Biochemist: How can a nanobody grip a surface where hydrophobic and charged side chains sit side by side, across strands and loops whose backbone needs hydrogen-bond partners once water is displaced? That is the problem on this pyridoxamine 5'-phosphate oxidase-like FMN-binding protein from Halobacteria.

The target sequence is: MTDKLSQEEINTLLYESGVGVLALTDGTEAYSIPESFGYDGEKVYFQFVYTANSKKMRFLETTETATLTVYDENPTRSVLVQGSIEPVPGEDETKAATAIAENASIPTLNVYTETTPDEFTMDYYRLEPTAISGRQFSAFTPTPDDR

The starting nanobody, our binder, is: QVQLVESGGGLVQPGGSLRLSCAASGFNFNKVIMNWVRQPPGKGLEWVSGILNYMSFKTYADSVEGRFTIIRDNDKKMVYLQMTSLKTEDTAVYYCAKLLGQIDPLLLSKMKVHSEGQGTQVTVSS

This is the structural model for those sequences.
């Protein structure tokens, strides 16, 4: 069975999750990538670290409406968040960082980077939702044994 | 403490198969994107595959798509990489990692492995 999630249930899933699939396009190709995100009850936040030749960032420039899909288990639920993605203004960067820190794990690799400012850019981006929908999926209930 | 421990590497001939394992501990495994990265001899790190917190969404580098399968077991906090049709170009030390999202290839190529990081060696040689 498939049931619509309430706004409260959608908010709960988005607060409790911290990962999803972000779908972008250049107009001819769909490009779907896993991303960690933060959620503040209204907007979705991402931290992107990139260089000048990033495919993700090129597709971000060409995407008018991005889609974030969040899926979870027990119970099986999905939320689809659609909207535009734009840079976070400087006055909102603390809000973005806080939302991400509450939802996402710090990256862990038994590695480190020799980062220089000229090679890498880190920016916060936010998805401004224009449509949000959610569904919950339930196991079938067996028919009565008299039949 | 966060730990990621790789195993299952070895020496195989071209066309052979291996299954790598990664045991994870010390963090909320269900809230992270798990990845395999590799370091070929004398080269920087390159991304191989990623899997969301569900087994239904998996991503692969073009060079391994169709040959490698990433698998996640949330109950055991394990990630696997099933490798088939191995090529000499697949020779590398393999590492598992949790990453915030898709990582820029240039950034990854400039990252270094901590001296304590061991990974698991895969050698494909005829």
């Amino acid at each position: 069975m498939t049931d619509k999630l309430s706004q409260e249930e959608i908010n709960t899933l988005l607060y409790e999750s911290g990962v999803g699939v972000l779908a972008l396009t250049d107009g001819t190709e769909a490009y779907s990538i896993p991303e960690s995100f933060g959620y503040d009850g209204e907007k979705v936040y991402f931290q992107f670290v990139y260089t000048a030749n990033s495919k993700k960032m090129r597709f971000l420039e060409t995407t008018e409406t991005a889609t974030l899909t969040v899926y979870d288990e027990n119970p099986t639920r999905s939320v689809l968040v659609q909207g535009s993605i734009e840079p976070v203004p400087g006055e909102d960067e603390t809000k973005a960082a806080t939302a991400i820190a509450e939802n996402a794990s710090i990256p862990t690799l038994n590695v480190y980077t020799e980062t220089t400012p000229d090679e890498f850019t880190m920016d916060y981006y936010r998805l401004e939702p224009t449509a949000i929908s959610g569904r919950q999926f339930s196991a079938f209930t067996p028919t009565p044994d008299d039949r | 403490q966060v730990q990621l421990v790789e195993s299952g590497g070895g020496l195989v001939q071209p066309g052979g198969s291996l299954r790598l394992s990664c045991a994870a501990s010390g963090f909320n495994f269900n809230k992270v994107i798990m990845n395999w990265v590799r370091q070929p001899p004398g080269k920087g790190l390159e991304w191989v595959s990623g899997i969301l917190n569900y087994m239904s969404f998996k991503t692969y580098a073009d060079s391994v798509e169709g040959r490698f399968t990433i698998i996640r077991d949330n109950d055991k906090k394990m990630v696997y990489l099933q490798m088939t049709s191995l090529k000499t170009e697949d020779t590398a030390v393999y590492y598992c990692a949790k990453l915030l999202g898709q990582i820029d290839p240039l950034l990854l190529s400039k990252m270094k492995v901590h001296s304590e990081g061991q990974g698991t060696q895969v050698t494909v040689s005829s």

Structural biologist: Every structure here, and every gain, loss or tie, is a computational estimate rather than a measurement. Numbering is sequential along each chain, with no antibody scheme. Each variant is compared with the working design, the best so far.

Biochemist: How does binding shift, if at all, with Tyr54His and Gln102Asn?

Structural biologist: Predicted binding shifts downward, so the start remains the working design. Neither sequence can be placed reliably on the target, leaving no contacts to explain the difference.

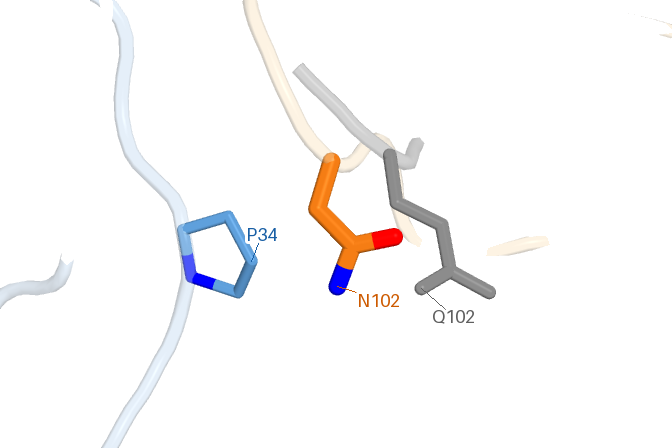
Gln102Asn near target Pro34, with the old binder overlaid on the new pose, the old side chain gray, the new orange and target residues blue. The close-ups each come from a single predicted structure, whose polar contacts are dashed; the discussion ignores those that don't recur across predictions.

Biochemist: Would Tyr54His with His114Gly leave binding unaffected?

Structural biologist: No, predicted binding rises sharply, and both are carried forward. A credible pose appears: His54 lies against target Tyr71 and Asp72 and hydrogen-bonds to the Tyr71 backbone, while Gly114 makes a backbone-to-backbone hydrogen bond with target loop residue Asn110. Having no side chain, glycine may let the chains approach, though neither substitution can be credited alone.

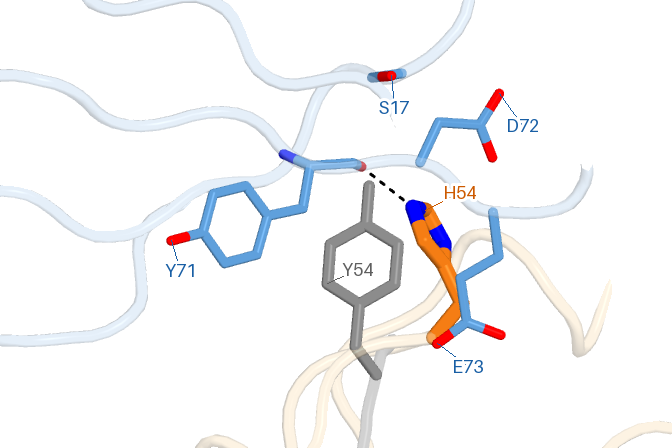
Tyr54His beside target Tyr71, Asp72 and Glu73.

Biochemist: Is Lys31Arg with Met111Leu harmful or helpful?

Structural biologist: Very harmful, in the prediction. In the working design, Lys31 hydrogen-bonds to the backbone of target Glu16, and binder Met111 rests against target Val111 and Tyr112. The variant has no dependable pose. Branched leucine may fit that loop less well than flexible methionine, but arginine could also be responsible.

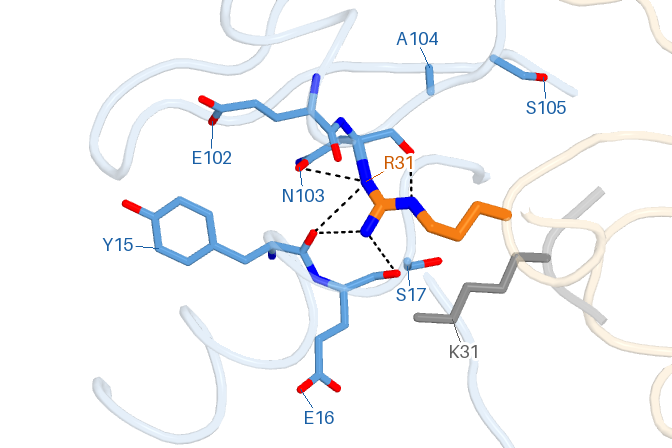
Lys31Arg near target Glu16, Ser17 and Ser105.

Biochemist: Would Gly101Ala with Gln102Phe make a stronger or weaker candidate?

Structural biologist: Much weaker, as modelled, with no settled placement. Gly101 only grazes target Pro34 and Glu35, while Gln102 meets target Ile33 and uses its backbone to hydrogen-bond with target Pro34 and Lys56. Extra bulk at either position may push that backbone out of alignment.

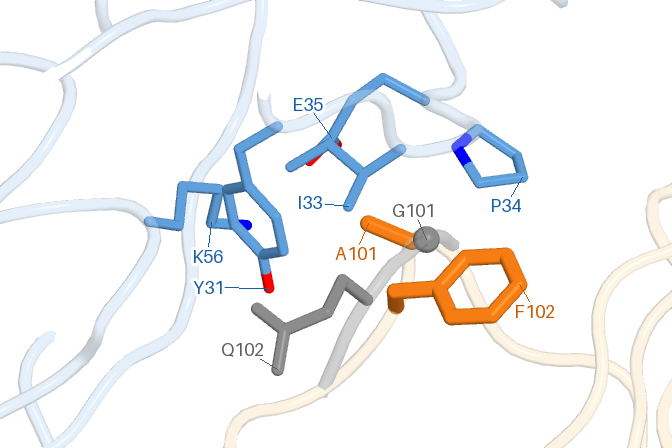
Gly101Ala and Gln102Phe near target Ile33, Pro34, Glu35 and Lys56.

Biochemist: Is Gly114Leu predicted to improve on the working design?

Structural biologist: No, it is a large step backward. Gly114 pairs with the backbone of target Asn110, whereas the leucine variant cannot be positioned with confidence. Since the histidine-bearing sequences share that problem, I infer that this spot needs glycine's smallness or backbone freedom.

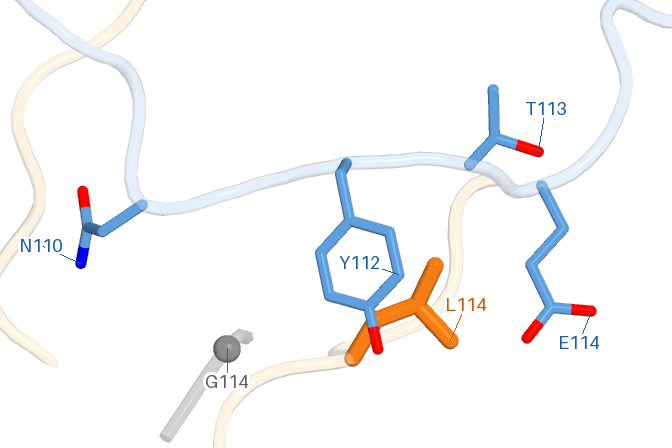
Gly114Leu overlaid on the earlier design's pose, near target Asn110 and Tyr112.

Biochemist: Which way, if any, does binding move with Leu99Tyr and Gly101Tyr?

Structural biologist: Steeply downward, by the computation. Leu99 makes a hydrophobic contact with target Val111, and Gly101 skims the target strand at Pro34. With the tyrosines, the pose becomes uncertain, perhaps because one or both rings lack room.

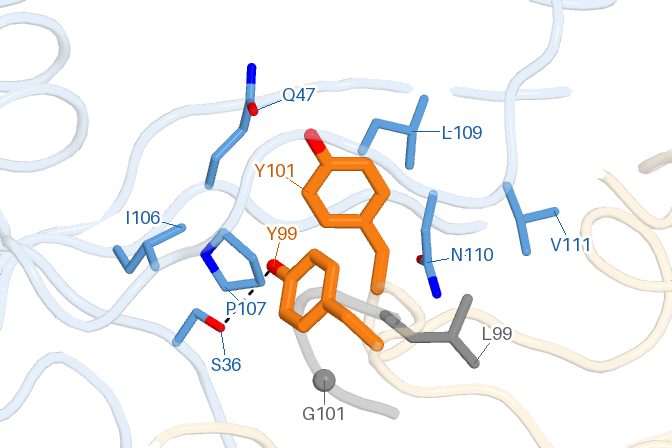
Leu99Tyr and Gly101Tyr among target Ser36, Gln47, Pro107 and Val111.

Biochemist: Is it true that Ile33Met with Lys98Gln leaves binding unchanged?

Structural biologist: No, expected binding drops heavily, and no reliable arrangement remains. Ile33 sits against target Val19, Pro34 and Glu35. Lys98 lies along target Pro107, hydrogen-bonds to the backbone of target Thr108, and bonds through its own backbone to target Asn110. Shorter, uncharged glutamine may serve that loop poorly, although the two effects cannot be separated.

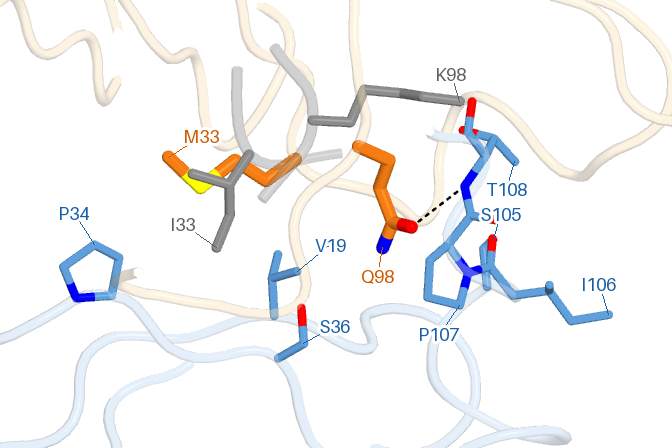
Ile33Met and Lys98Gln with target Val19, Pro34, Pro107 and Thr108.

Biochemist: Does Ile33Tyr with Met55Gly harm or help the complex?

Structural biologist: It is predicted to help, and both join the working design. Tyr33 keeps only target Pro34 among isoleucine's partners, Gly55 gives up methionine's contact with target Tyr71, and binder Leu100 leaves target Pro107. These losses do not explain the gain.

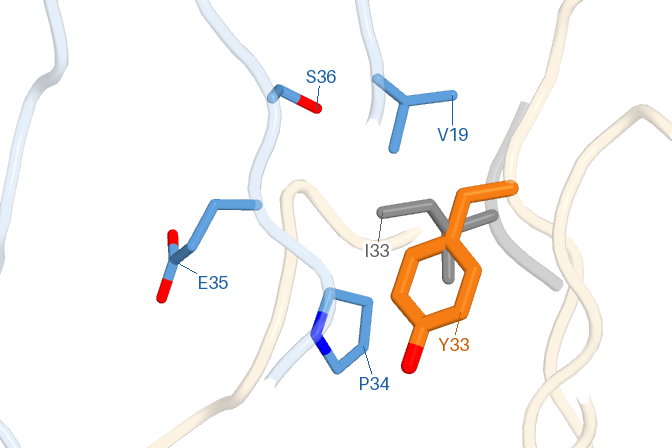
Ile33Tyr beside target Val19, Pro34 and Glu35.

Biochemist: Is the Leu52Asp and Ser56Asp variant a stronger or weaker candidate?

Structural biologist: Far weaker, the prediction suggests, with no trustworthy pose. Leu52 covers target Val19, Gly20 and Pro34, and Ser56 leans on target Tyr71. That surface is largely nonpolar and probably cannot repay the cost of stripping water from a carboxylate.

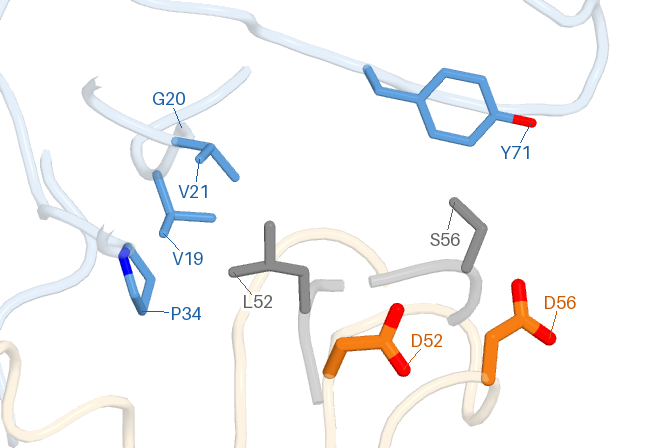
Leu52Asp and Ser56Asp near target Val19, Gly20, Pro34 and Tyr71.

Biochemist: Would Leu99Val be a predicted improvement?

Structural biologist: No, a major setback. Leu99 reaches target Val111, but with valine the complex is poorly defined. Valine is shorter and branches nearer the backbone, so shape seems to matter beyond hydrophobicity, which would also fit the earlier tyrosine variant.

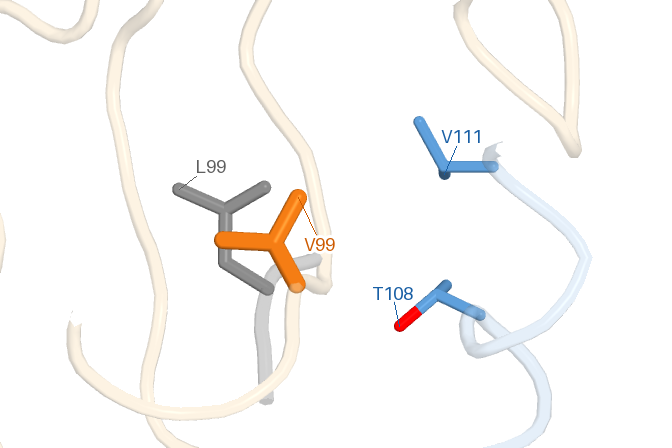
Leu99Val beside target Thr108 and Val111.

Biochemist: How does binding respond to Ser56Val with Val113Tyr?

Structural biologist: Modelled binding shifts downward. Val56 only brushes target Tyr71, where serine sits snugly, and binder Leu100 loses target Ile106. Tyr113 rests on and hydrogen-bonds to target Asn110, which valine hardly reaches. An added hydrogen bond evidently does not guarantee a better variant.

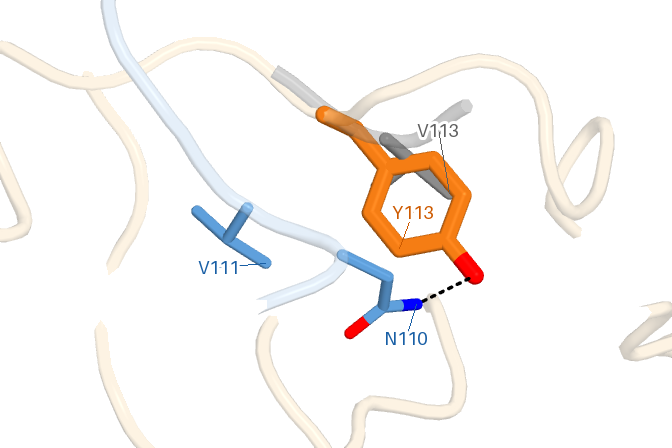
Val113Tyr near target Asn110 and Val111.

Biochemist: Would the reversal Tyr33Ile leave binding unaffected?

Structural biologist: Yes, essentially unaffected in the prediction, so Tyr33 stays. Isoleucine regains target Val19 and Glu35 alongside Pro34, without evident benefit. This points to Met55Gly as the source of the earlier gain, possibly through a more comfortable loop conformation.

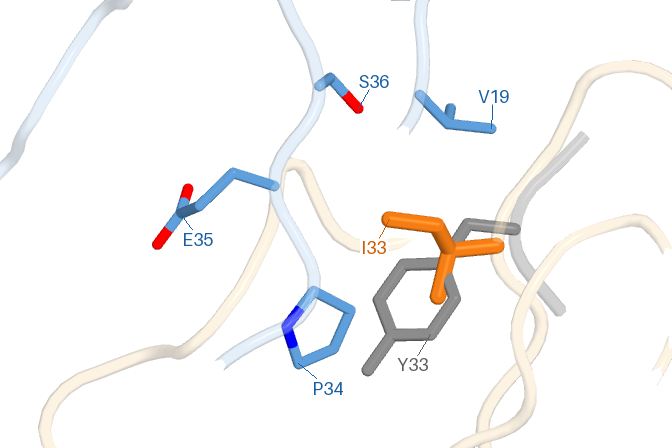
Tyr33Ile with target Val19, Pro34 and Glu35.

Biochemist: Is Leu107Val harmful or helpful?

Structural biologist: Helpful, as computed, and it is carried forward. Valine keeps leucine's contacts with target Val49 and Phe120 and adds target Tyr50. Binder Asp104 also gains that tyrosine and binder Lys110 that phenylalanine, though binder Leu100 loses target Ile106. The smaller side chain may let the loop settle closer to this hydrophobic patch.

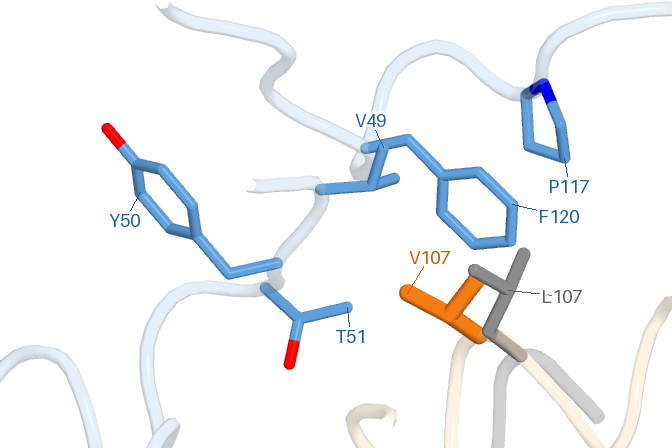
Leu107Val among target Val49, Tyr50 and Phe120.

Biochemist: Would Leu108Ile make a stronger or weaker candidate?

Structural biologist: Neither; it is predicted to be equivalent, and leucine stays. Both isomers make only glancing contact with target Val111. Elsewhere, binder Gln102 gains a hydrogen bond to target Lys56, and binder Asp104 trades packing against target Tyr50 and Thr51 for Ser54, apparently to little net effect.

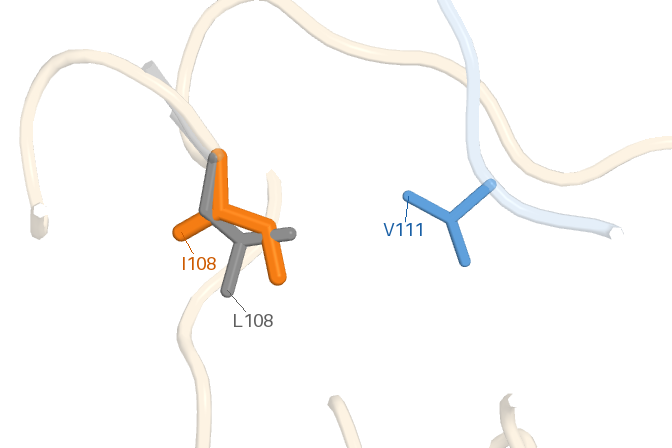
Leu108Ile beside target Val111.

Biochemist: Is Asp104Tyr expected to improve on the working design?

Structural biologist: No, it is a long step backward, with no convincing pose. Asp104 nestles against target Tyr50 and Thr51, hydrogen-bonding to both the backbone and side chain of that threonine. A bulky phenol probably cannot reproduce the compact carboxylate's geometry.

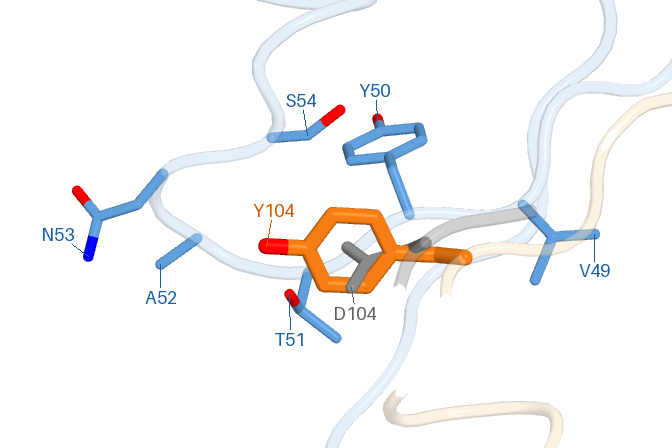
Asp104Tyr near target Tyr50, Thr51 and Ser54.

Biochemist: How does binding shift, if at all, with His54Tyr and Val113Gln?

Structural biologist: Downward, in the prediction. Tyr54 keeps histidine's contacts with target Tyr71 and Glu73 and adds a hydrogen bond to target Asp72. Gln113 meets target Leu109, whereas valine just grazes target Asn110. Despite further new packing elsewhere, binder Leu4 loses its contact with that asparagine, and binder Cys96 and Lys98 lose their backbone hydrogen bonds to it. Those losses may outweigh the additions.

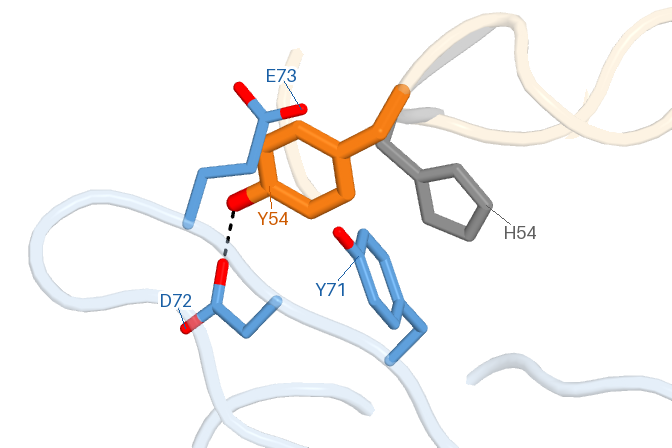
His54Tyr beside target Tyr71, Asp72 and Glu73.

Biochemist: Is binding indifferent to Lys31Arg with Tyr33Trp?

Structural biologist: No, computed binding falls a long way. Arg31 keeps lysine's contact with target Ser105 and adds a salt bridge to target Glu16, while Trp33 touches target Val19 as well as Pro34. Binder Phe57 and Leu100 also gain packing, although binder Asp104 loses target Tyr50. The contacts do not explain so large a fall. Both Arg31 variants fare badly, but neither isolates it.

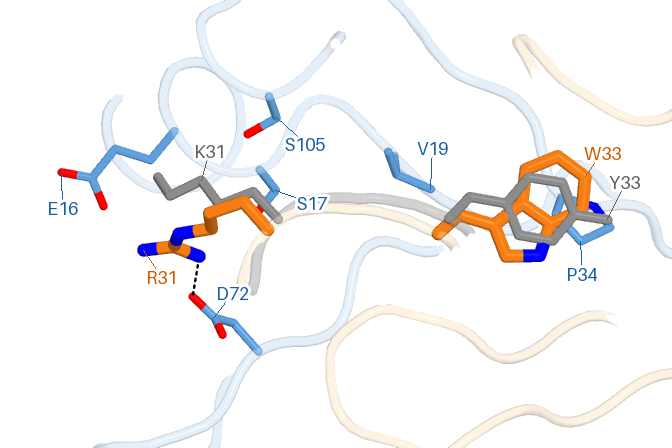
Lys31Arg and Tyr33Trp with target Glu16, Val19, Pro34 and Ser105.

Biochemist: Does Asp104Ser harm or help?

Structural biologist: It is predicted to do great harm. Aspartate's hydrogen-bonded fit at target Thr51 gives way to an uncertain pose. Serine is small and polar, so bulk alone cannot explain both replacements here; the carboxylate's reach or charge probably matters.

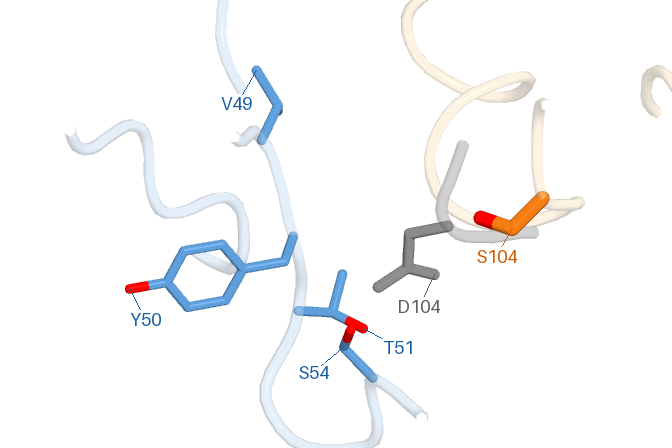
Asp104Ser overlaid on the earlier design's pose, near target Tyr50, Thr51 and Ser54.

Biochemist: Which design ranks best overall?

Structural biologist: The one carrying Ile33Tyr, Tyr54His, Met55Gly, Leu107Val and His114Gly. It ranks far above the start and has a confidently predicted interface.

Its sequence is: QVQLVESGGGLVQPGGSLRLSCAASGFNFNKVYMNWVRQPPGKGLEWVSGILNHGSFKTYADSVEGRFTIIRDNDKKMVYLQMTSLKTEDTAVYYCAKLLGQIDPLVLSKMKVGSEGQGTQVTVSS

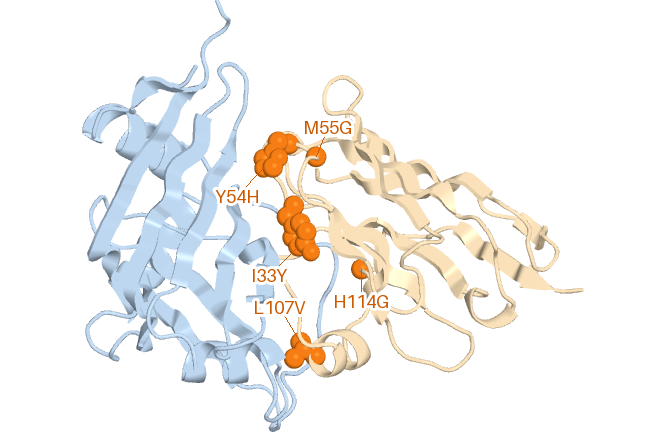
The whole final complex, with the target pale blue, the binder pale orange and side chains differing from the start as orange spheres.

Biochemist: What does this target want from a binder?

Structural biologist: The predictions favor backbone pairing: binder Leu100 and Gln102 with target strand residues Ser36 and Pro34, and binder Lys112 and Gly114 with target loop residues Tyr112 and Asn110. Hydrophobic packing accompanies it, with binder Leu52 on target Val19 and Pro34, and binder Leu99 and Met111 on target Val111. Binder His54 lies against target Tyr71, and binder Lys110 forms a salt bridge with target Glu119.

The clearest predicted preferences in the binder are glycine at 114, leucine at 99, aspartate at 104 for hydrogen bonding to target Thr51, and compact valine at 107 against target Val49, Tyr50 and Phe120. Glycine also seems favored at binder position 55, while 33 accepts tyrosine or isoleucine and 108 accepts leucine or isoleucine. Less certainly, because the evidence comes from paired substitutions, the predictions favor avoiding added bulk at 101 and 102, carboxylates at 52 and 56, arginine at 31, and new side-chain contacts that come at the expense of backbone hydrogen bonds.